# Interface mutations in a minibinder against a nucleotidyltransferase domain protein

The target is a polymerase beta nucleotidyltransferase domain-containing protein from Roseobacteraceae.

Target sequence: MTRFEVLLEQRRQLHLKAAMAAWQTIHAQLASKGIEHELFGSLAKGDFREHSDIDLMILGKLTWEERAMVRRIAEDTASNAQVALDLFFAEDFNEKKILALLEH

Starting binder sequence: MSSEARSAILAIIRAFALIRRGVSRLSDRQVDRAITIFEYALENDILGGETRRRAERGLRRLRRRRR

Modelled complex:
Amino acid sequence: MTRFEVLLEQRRQLHLKAAMAAWQTIHAQLASKGIEHELFGSLAKGDFREHSDIDLMILGKLTWEERAMVRRIAEDTASNAQVALDLFFAEDFNEKKILALLEH
Amino acid sequence: MSSEARSAILAIIRAFALIRRGVSRLSDRQVDRAITIFEYALENDILGGETRRRAERGLRRLRRRRR
């Protein structure tokens, strides 16, 4: 491994550390408020790259105020860590229709 | 959430991730795949609320990129 390749790997590891720290902060804050959530995508699978997003699914049904609070927590934390975040709400996915299509 | 539903949701989420990269950076194959995923999801009422609106906006951007 060349010196340049070592420097590129060090940068990737720093970004991964920042993403993990941001995730842990978001997780702790959402958990403290009783908001069920799930990490997925590349960070969950361990193939996170420099331009990858934190992909976060919020479970259950949320009021408008709860959605706003979740967005503030997740987006501010990710922005402060300079990590991309994509936020999804499970109530927006129609699980019954998905399962019906897959059984076809 | 079942594992089968999770797999379909992951495909949709990856299509959103392609859009966040910038539609101009996508290959024609990536654009076509994302269009197919969003069209299927919207046509079959898989998405609702804000996520549906995001998908509709994303599909318009992909189609303009495709010309």

All structures and binding effects described here are computed, not measured.

## Helix 1 and the end of helix 2

The first mutant, Ile12Phe + Asn44Glu, is made from the starting design, which is the baseline until a mutant improves on it. Binder Ile12, in helix 1, rests on target Phe93, and Asn44, in helix 2, on target Leu101. According to the prediction, this mutant binds far worse than the baseline and is dropped. Phe12 meets target Leu101 instead of Phe93, while Glu44 makes a backbone hydrogen bond to target Lys97. Losing the original packing may outweigh the contacts gained elsewhere.

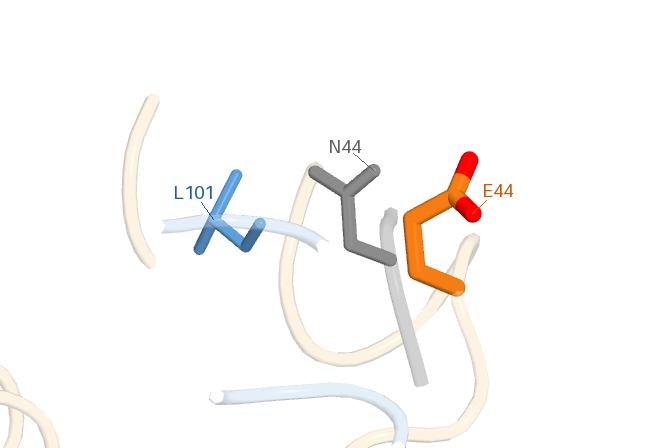
Asn44Glu near target Leu101, with the old side chain gray, the new one orange and the target blue. Dashes in these pictures mark polar contacts in a single prediction; some don't hold up in repeat predictions, and the text doesn't count them.

In Arg20Tyr + Ile46Val, the original helix 1 arginine forms a salt bridge with target Asp53, hydrogen-bonds to the Leu85 backbone and touches Asp86. Binder loop residue Ile46 lies against target Ile98 and Leu101. The pair is a predicted loss for binding and is not kept. Tyr20 touches only target Ala84, and Val46 keeps its backbone bond to target Asn94 but trades Leu101 for Lys97. The missing polar contacts of arginine are a plausible cause.

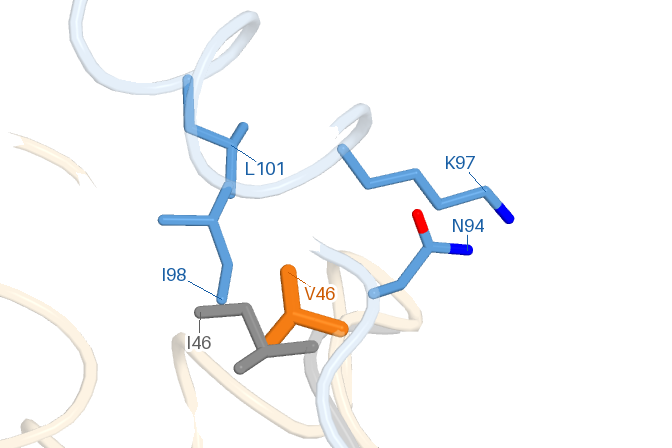
Ile46Val with target Asn94, Lys97, Ile98 and Leu101.

Ile13Leu + Asp45Gln changes a helix 1 residue seated on target Phe40 and Phe88 and a loop residue salt-bridged to target Lys97. In a word, the predicted effect is neutral, so the baseline stands. Leu13 additionally reaches target Met57 and Phe93, whereas Gln45 replaces the salt bridge with a hydrogen bond. Broader packing and weaker charge attraction may roughly cancel, or both may matter little.

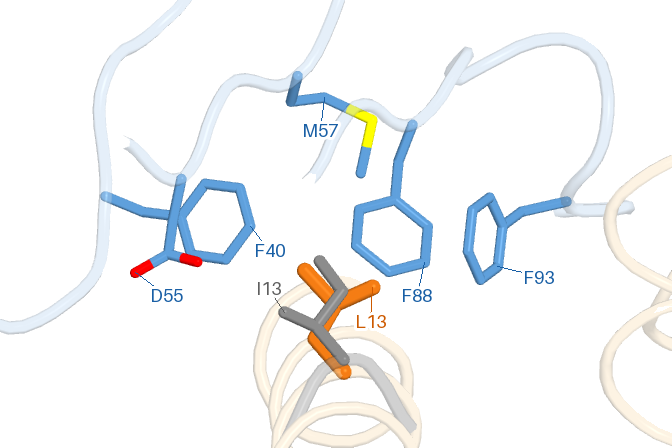
Ile13Leu with target Phe40, Met57, Phe88 and Phe93.

Ala8Trp + Phe16Trp enlarges two helix 1 residues: Ala8 grazes target Ile98, and Phe16 sits against target Phe88. Applied to this binder, the pair is predicted to be strongly detrimental to binding and is discarded. No reliable bound structure emerges. The indole rings may be too large for this face of the helix, but there are no contacts to confirm it.

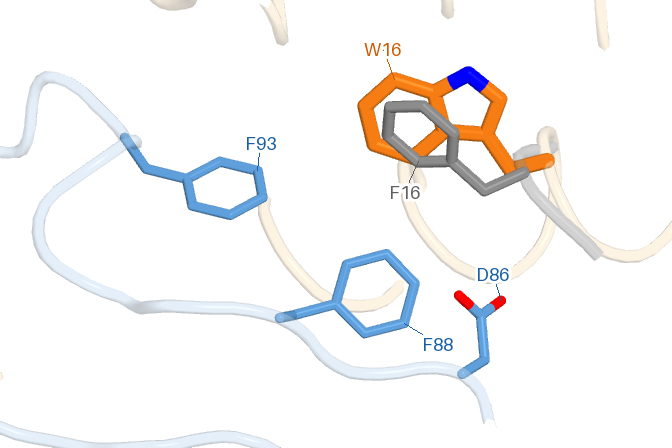
Phe16Trp with target Asp86, Phe88 and Phe93.

Ile12Leu + Phe16His alters binder residues that cover target Phe93 and Phe88, respectively. The prediction has this mutant binding far worse than the baseline, which is retained. Its placement on the target is uncertain. Histidine is more polar than phenylalanine and leucine branches differently from isoleucine, so either could fit the aromatic patch less well.

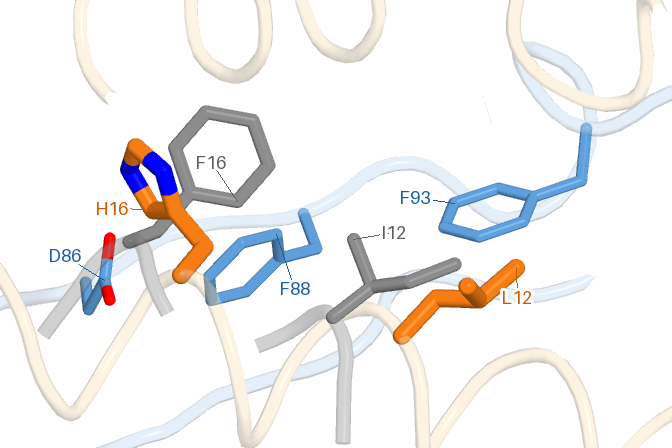
Phe16His and Ile12Leu with target Asp86, Phe88 and Phe93.

## Charged positions in helices 1 and 3

Arg6Glu + Glu50Phe replaces Arg6 in helix 1, salt-bridged to target Glu38, and Glu50 in helix 3, salt-bridged to target Arg67 and Arg71. The combination is a large computed loss for binding and is set aside. Glu6 finds no steady partner, and Phe50 only brushes the target arginines and Asp92. Charge pairing disappears at both sites, which probably explains the result.

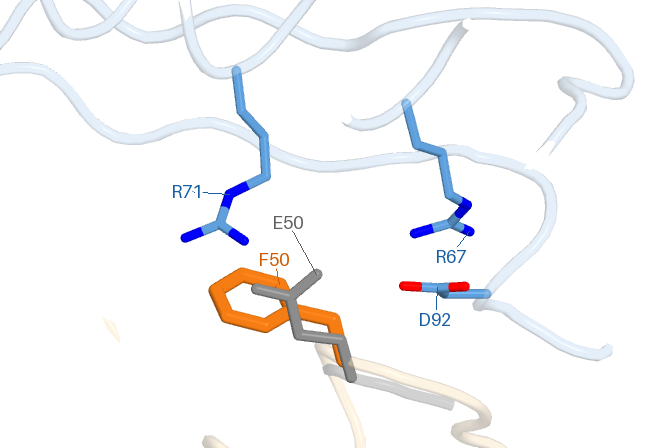
Glu50Phe with target Arg67, Arg71 and Asp92.

Arg14Leu + Glu50Ser changes the same glutamate along with Arg14, a helix 1 residue close to the like charge of target Lys45. Summed up briefly, predicted binding is much worse, and neither mutation is kept. Leu14 makes no lasting contact, and Ser50 hydrogen-bonds to target Arg71. A neutral hydroxyl seems a poor substitute for a carboxylate beside arginines, although removing Arg14 may also carry a cost.

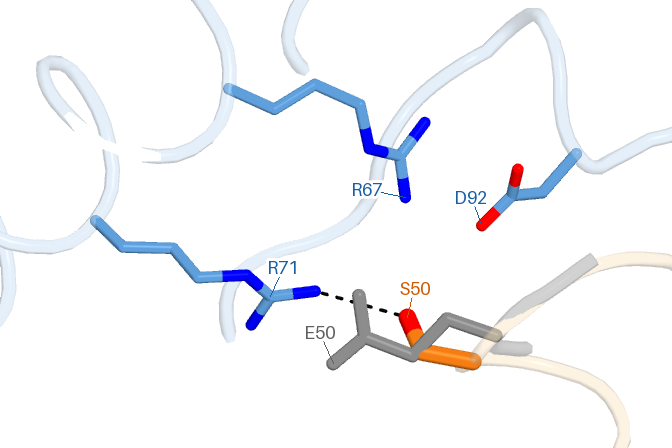
Glu50Ser with target Arg67, Arg71 and Asp92.

## The N-terminus, helix 1 and their neighbors at the interface

Met1Asn + Asn44Gln alters the binder's first residue, which lies on target Glu95, and the helix 2 contact with target Leu101. In this binder, the pair is predicted to be detrimental and is not adopted. Asn1 only skims target Leu99, and binder Ser2 loses its backbone bond to Glu95. Gln44 keeps Leu101 and adds a backbone bond to target Lys97, while packing in the adjoining loop shifts. A looser N-terminus may contribute to the decline.

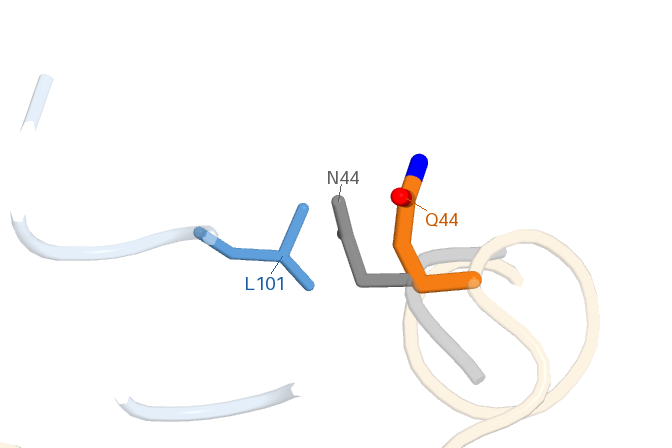
Asn44Gln beside target Leu101.

Glu4Tyr + Ile9Leu lies in helix 1, where Glu4 scarcely reaches target Leu99 and Leu102 and Ile9 nestles against target Phe93 and Ile98. According to the prediction, the mutant binds far worse, leaving the baseline unchanged. The model gives no dependable arrangement of the complex. Position 9 may need a β-branched side chain, but the tyrosine could equally be responsible.

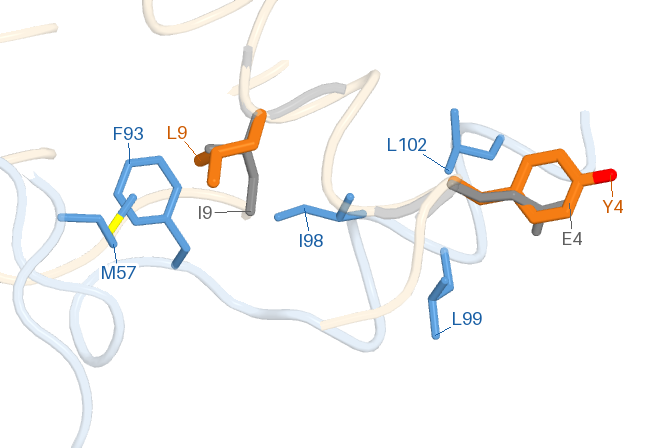
Ile9Leu and Glu4Tyr with target Met57, Phe93, Ile98, Leu99 and Leu102.

Ala5Leu + Gly49Ile adds bulk at Ala5, which sits in helix 1 against target Glu95 and Leu99, and at Gly49, a loop residue in slight contact with target Asp92. This is a large predicted loss for binding, and the mutant is dropped. Its binding mode is unresolved. Leucine may crowd the target helix, or the loop may need the backbone freedom of glycine.

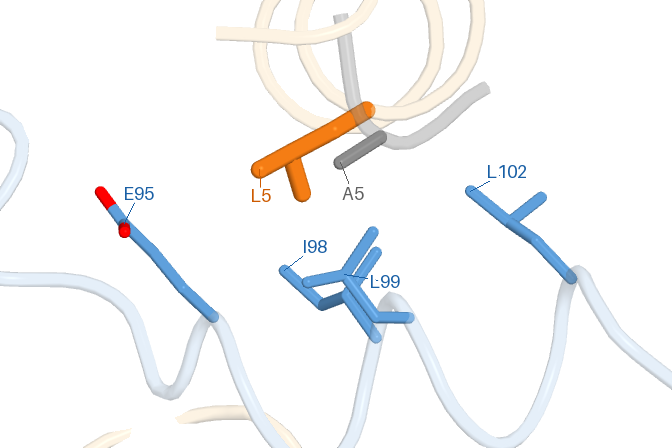
Ala5Leu with target Glu95, Ile98, Leu99 and Leu102.

Ile12Met + Arg14Thr replaces the isoleucine on target Phe93 and the arginine near target Lys45. In short, predicted binding is far worse, and the baseline stays. Met12 contacts target Ile98 instead of Phe93, and Thr14 has no stable partner. As with Phe12, leaving Phe93 may be costly, even though binder Thr51 now touches that ring.

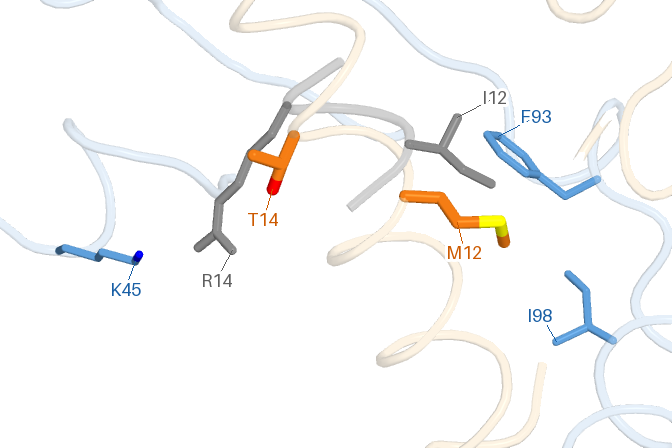
Ile12Met and Arg14Thr with target Lys45, Phe93 and Ile98.

Phe16Met + Gly49Tyr changes the ring lying on target Phe88 and the glycine beside target Asp92. Applied to this binder, the pair is expected to be highly detrimental to binding and is rejected. The binder cannot be placed with confidence. Loss of aromatic packing and strain in the loop are both possible explanations.

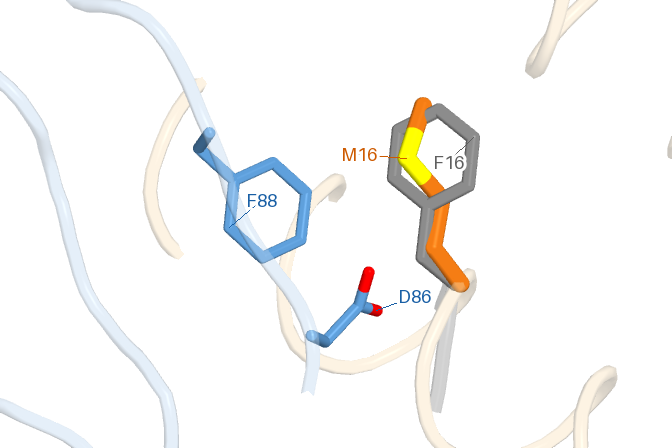
Phe16Met, laid onto the baseline's pose, with target Asp86 and Phe88.

## The loop between helices 2 and 3 and the surrounding helices

Arg14Gly + Leu47Phe removes the side chain near target Lys45 and enlarges a loop residue resting on target Phe93. The prediction is that this mutant binds far worse than the baseline, so it is not kept. Gly14 makes no steady contact. Phe47 still meets Phe93, but binder Ile12 loses that ring, and binder Gly48 and Thr51 lose hydrogen bonding to target Asp92. Despite some new packing elsewhere, phenylalanine may displace the loop, and glycine may destabilize helix 1.

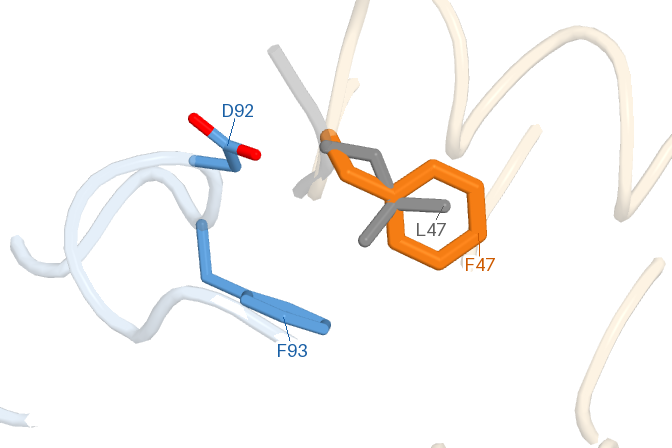
Leu47Phe with target Asp92 and Phe93.

Arg20Trp + Glu50Pro replaces the arginine paired with target Asp53 and the glutamate paired with target Arg67 and Arg71. The pair is a large modelled loss for binding and is discarded. No trustworthy complex is obtained, so the cause is uncertain. Neither replacement can form a salt bridge, and proline may also alter the start of helix 3.

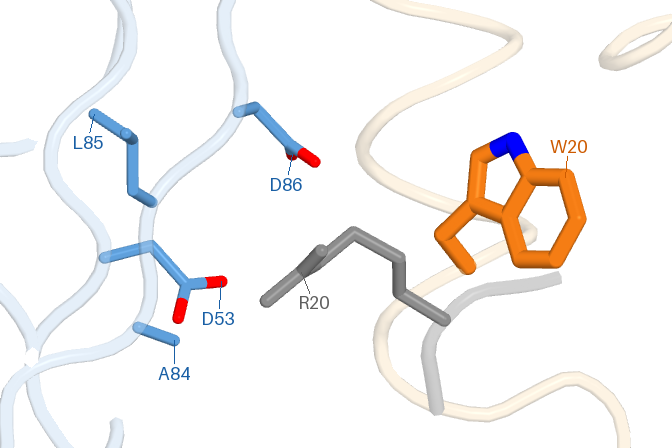
Arg20Trp with target Asp53, Ala84, Leu85 and Asp86.

Ala8Phe + Leu47Lys changes the alanine just within reach of target Ile98 and the leucine on target Phe93. Put briefly, computed binding is much worse, and the baseline holds. The bound geometry is poorly defined. Lysine would bring a charge to a nonpolar contact, and phenylalanine, like tryptophan, may overfill position 8.

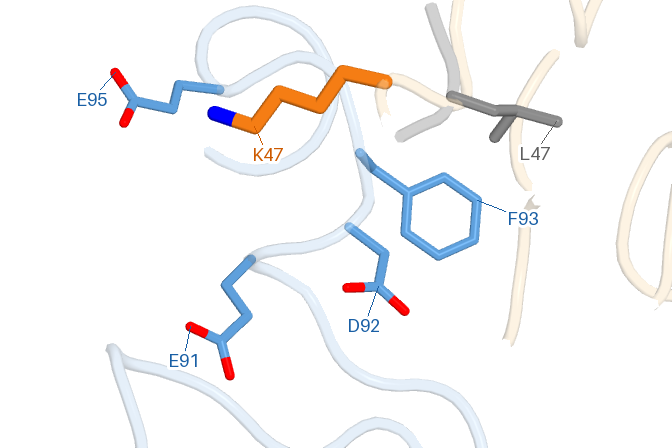
Leu47Lys with target Glu91, Asp92, Phe93 and Glu95.

Tyr40Ile + Gly48Gln alters a helix 2 residue lying on target Leu101 and a loop residue joined to target Asp92 by a backbone-to-backbone hydrogen bond. Applied to this binder, the pair is predicted to be beneficial for binding, and it becomes the baseline. Gln48 keeps that bond, packs against Asp92 and adds a hydrogen bond to the target Glu91 backbone. Ile40 only grazes Leu101, and binder Ile46 loses its contact there. The added loop contacts plausibly outweigh the lost packing, though neither mutation is tested alone.

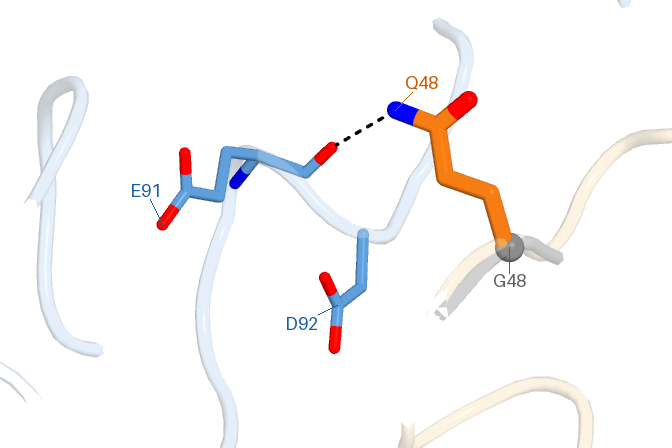
Gly48Gln with target Glu91 and Asp92.

## The nonpolar face of helix 1

Ala8Val + Ile13Leu, made on the baseline carrying Ile40 and Gln48, changes the alanine near target Ile98 and the isoleucine on target Phe40 and Phe88. According to the prediction, the mutant binds better than this baseline, and both mutations are carried forward. Val8 settles against target Ile98 and Leu102, while Leu13 adds target Met57 and Phe93 to the existing contacts. The salt bridge from binder Glu50 to target Arg67, seen in the starting design, reappears. Valine seems to fill a space too small for aromatic rings. Its share of the gain is unclear, because the earlier, neutral Leu13 mutant also altered Asp45.

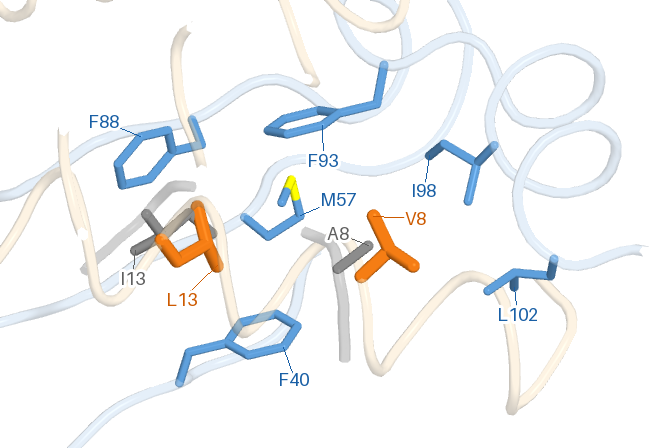
Ile13Leu and Ala8Val with target Phe40, Met57, Phe88, Phe93, Ile98 and Leu102.

Ile9Val + Asp45Gly trims the isoleucine on target Phe93 and Ile98 and the loop aspartate, which in this baseline simply rests against target Lys97. The pair is predicted to be about binding-neutral and is not adopted. Val9 keeps Phe93 but loses Ile98, and Gly45 has only slight contact with target Asn94 and Lys97. Binder Arg20 gains packing on target Asp53 and a salt bridge to Asp55, which may compensate.

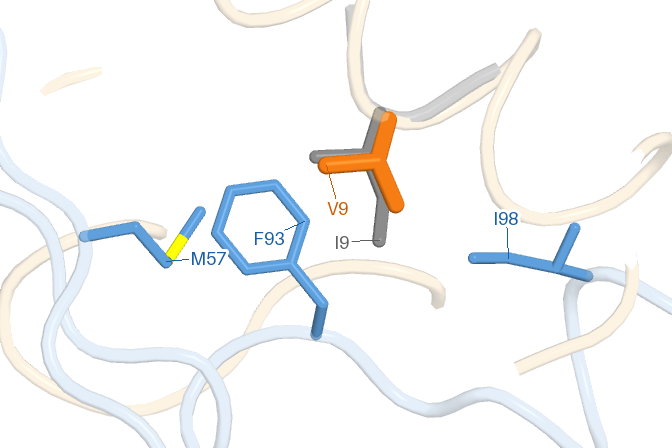
Ile9Val with target Met57, Phe93 and Ile98.

## The interface as a whole

The best design carries Ala8Val + Ile13Leu + Tyr40Ile + Gly48Gln. It is predicted to bind better than the starting design, with a confidently modelled interface.

Final binder sequence: MSSEARSVILAILRAFALIRRGVSRLSDRQVDRAITIFEIALENDILQGETRRRAERGLRRLRRRRR

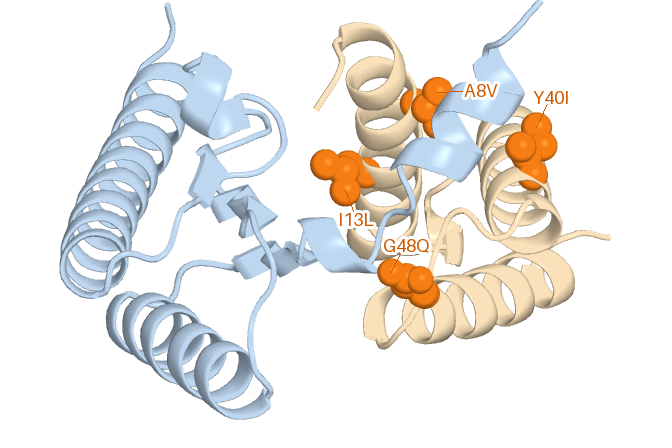
The final complex, with the target pale blue, the binder pale orange and side chains that differ from the start as orange spheres.

The predictions favor a closely fitted nonpolar helix over target Phe40, Met57, Phe88, Phe93, Ile98 and Leu102. On the binder, this means a small residue at position 5, valine at 8, isoleucine or valine at 9, isoleucine at 12, leucine or isoleucine at 13 and phenylalanine at 16. In and just beyond the loop, they favor aliphatic residues at 46 and 47, glycine at 49, and hydrogen bonds from Ile46, Gln48 and Thr51 to the target segment from Glu91 to Asn94. Binder positions 40 and 45 appear more tolerant.

Around this core, the favored designs pair opposite charges: binder Arg6 with target Glu38, Arg20 with target Asp53, Glu50 with target Arg67 and Arg71, and the untested Arg54 with target Asp86. Binder Arg14 is best retained despite nearby target Lys45, since every mutant replacing it is predicted to bind far worse, although its own contacts offer no explanation.

The predictions disfavor aromatic rings at position 8, added bulk at 5 or 49, a ring or charge at 47, the tested substitutions at 12, 16 and 44, and removal of the salt bridges at 6, 20 and 50. Because every mutant changes two residues, each of these preferences is inferred from paired effects.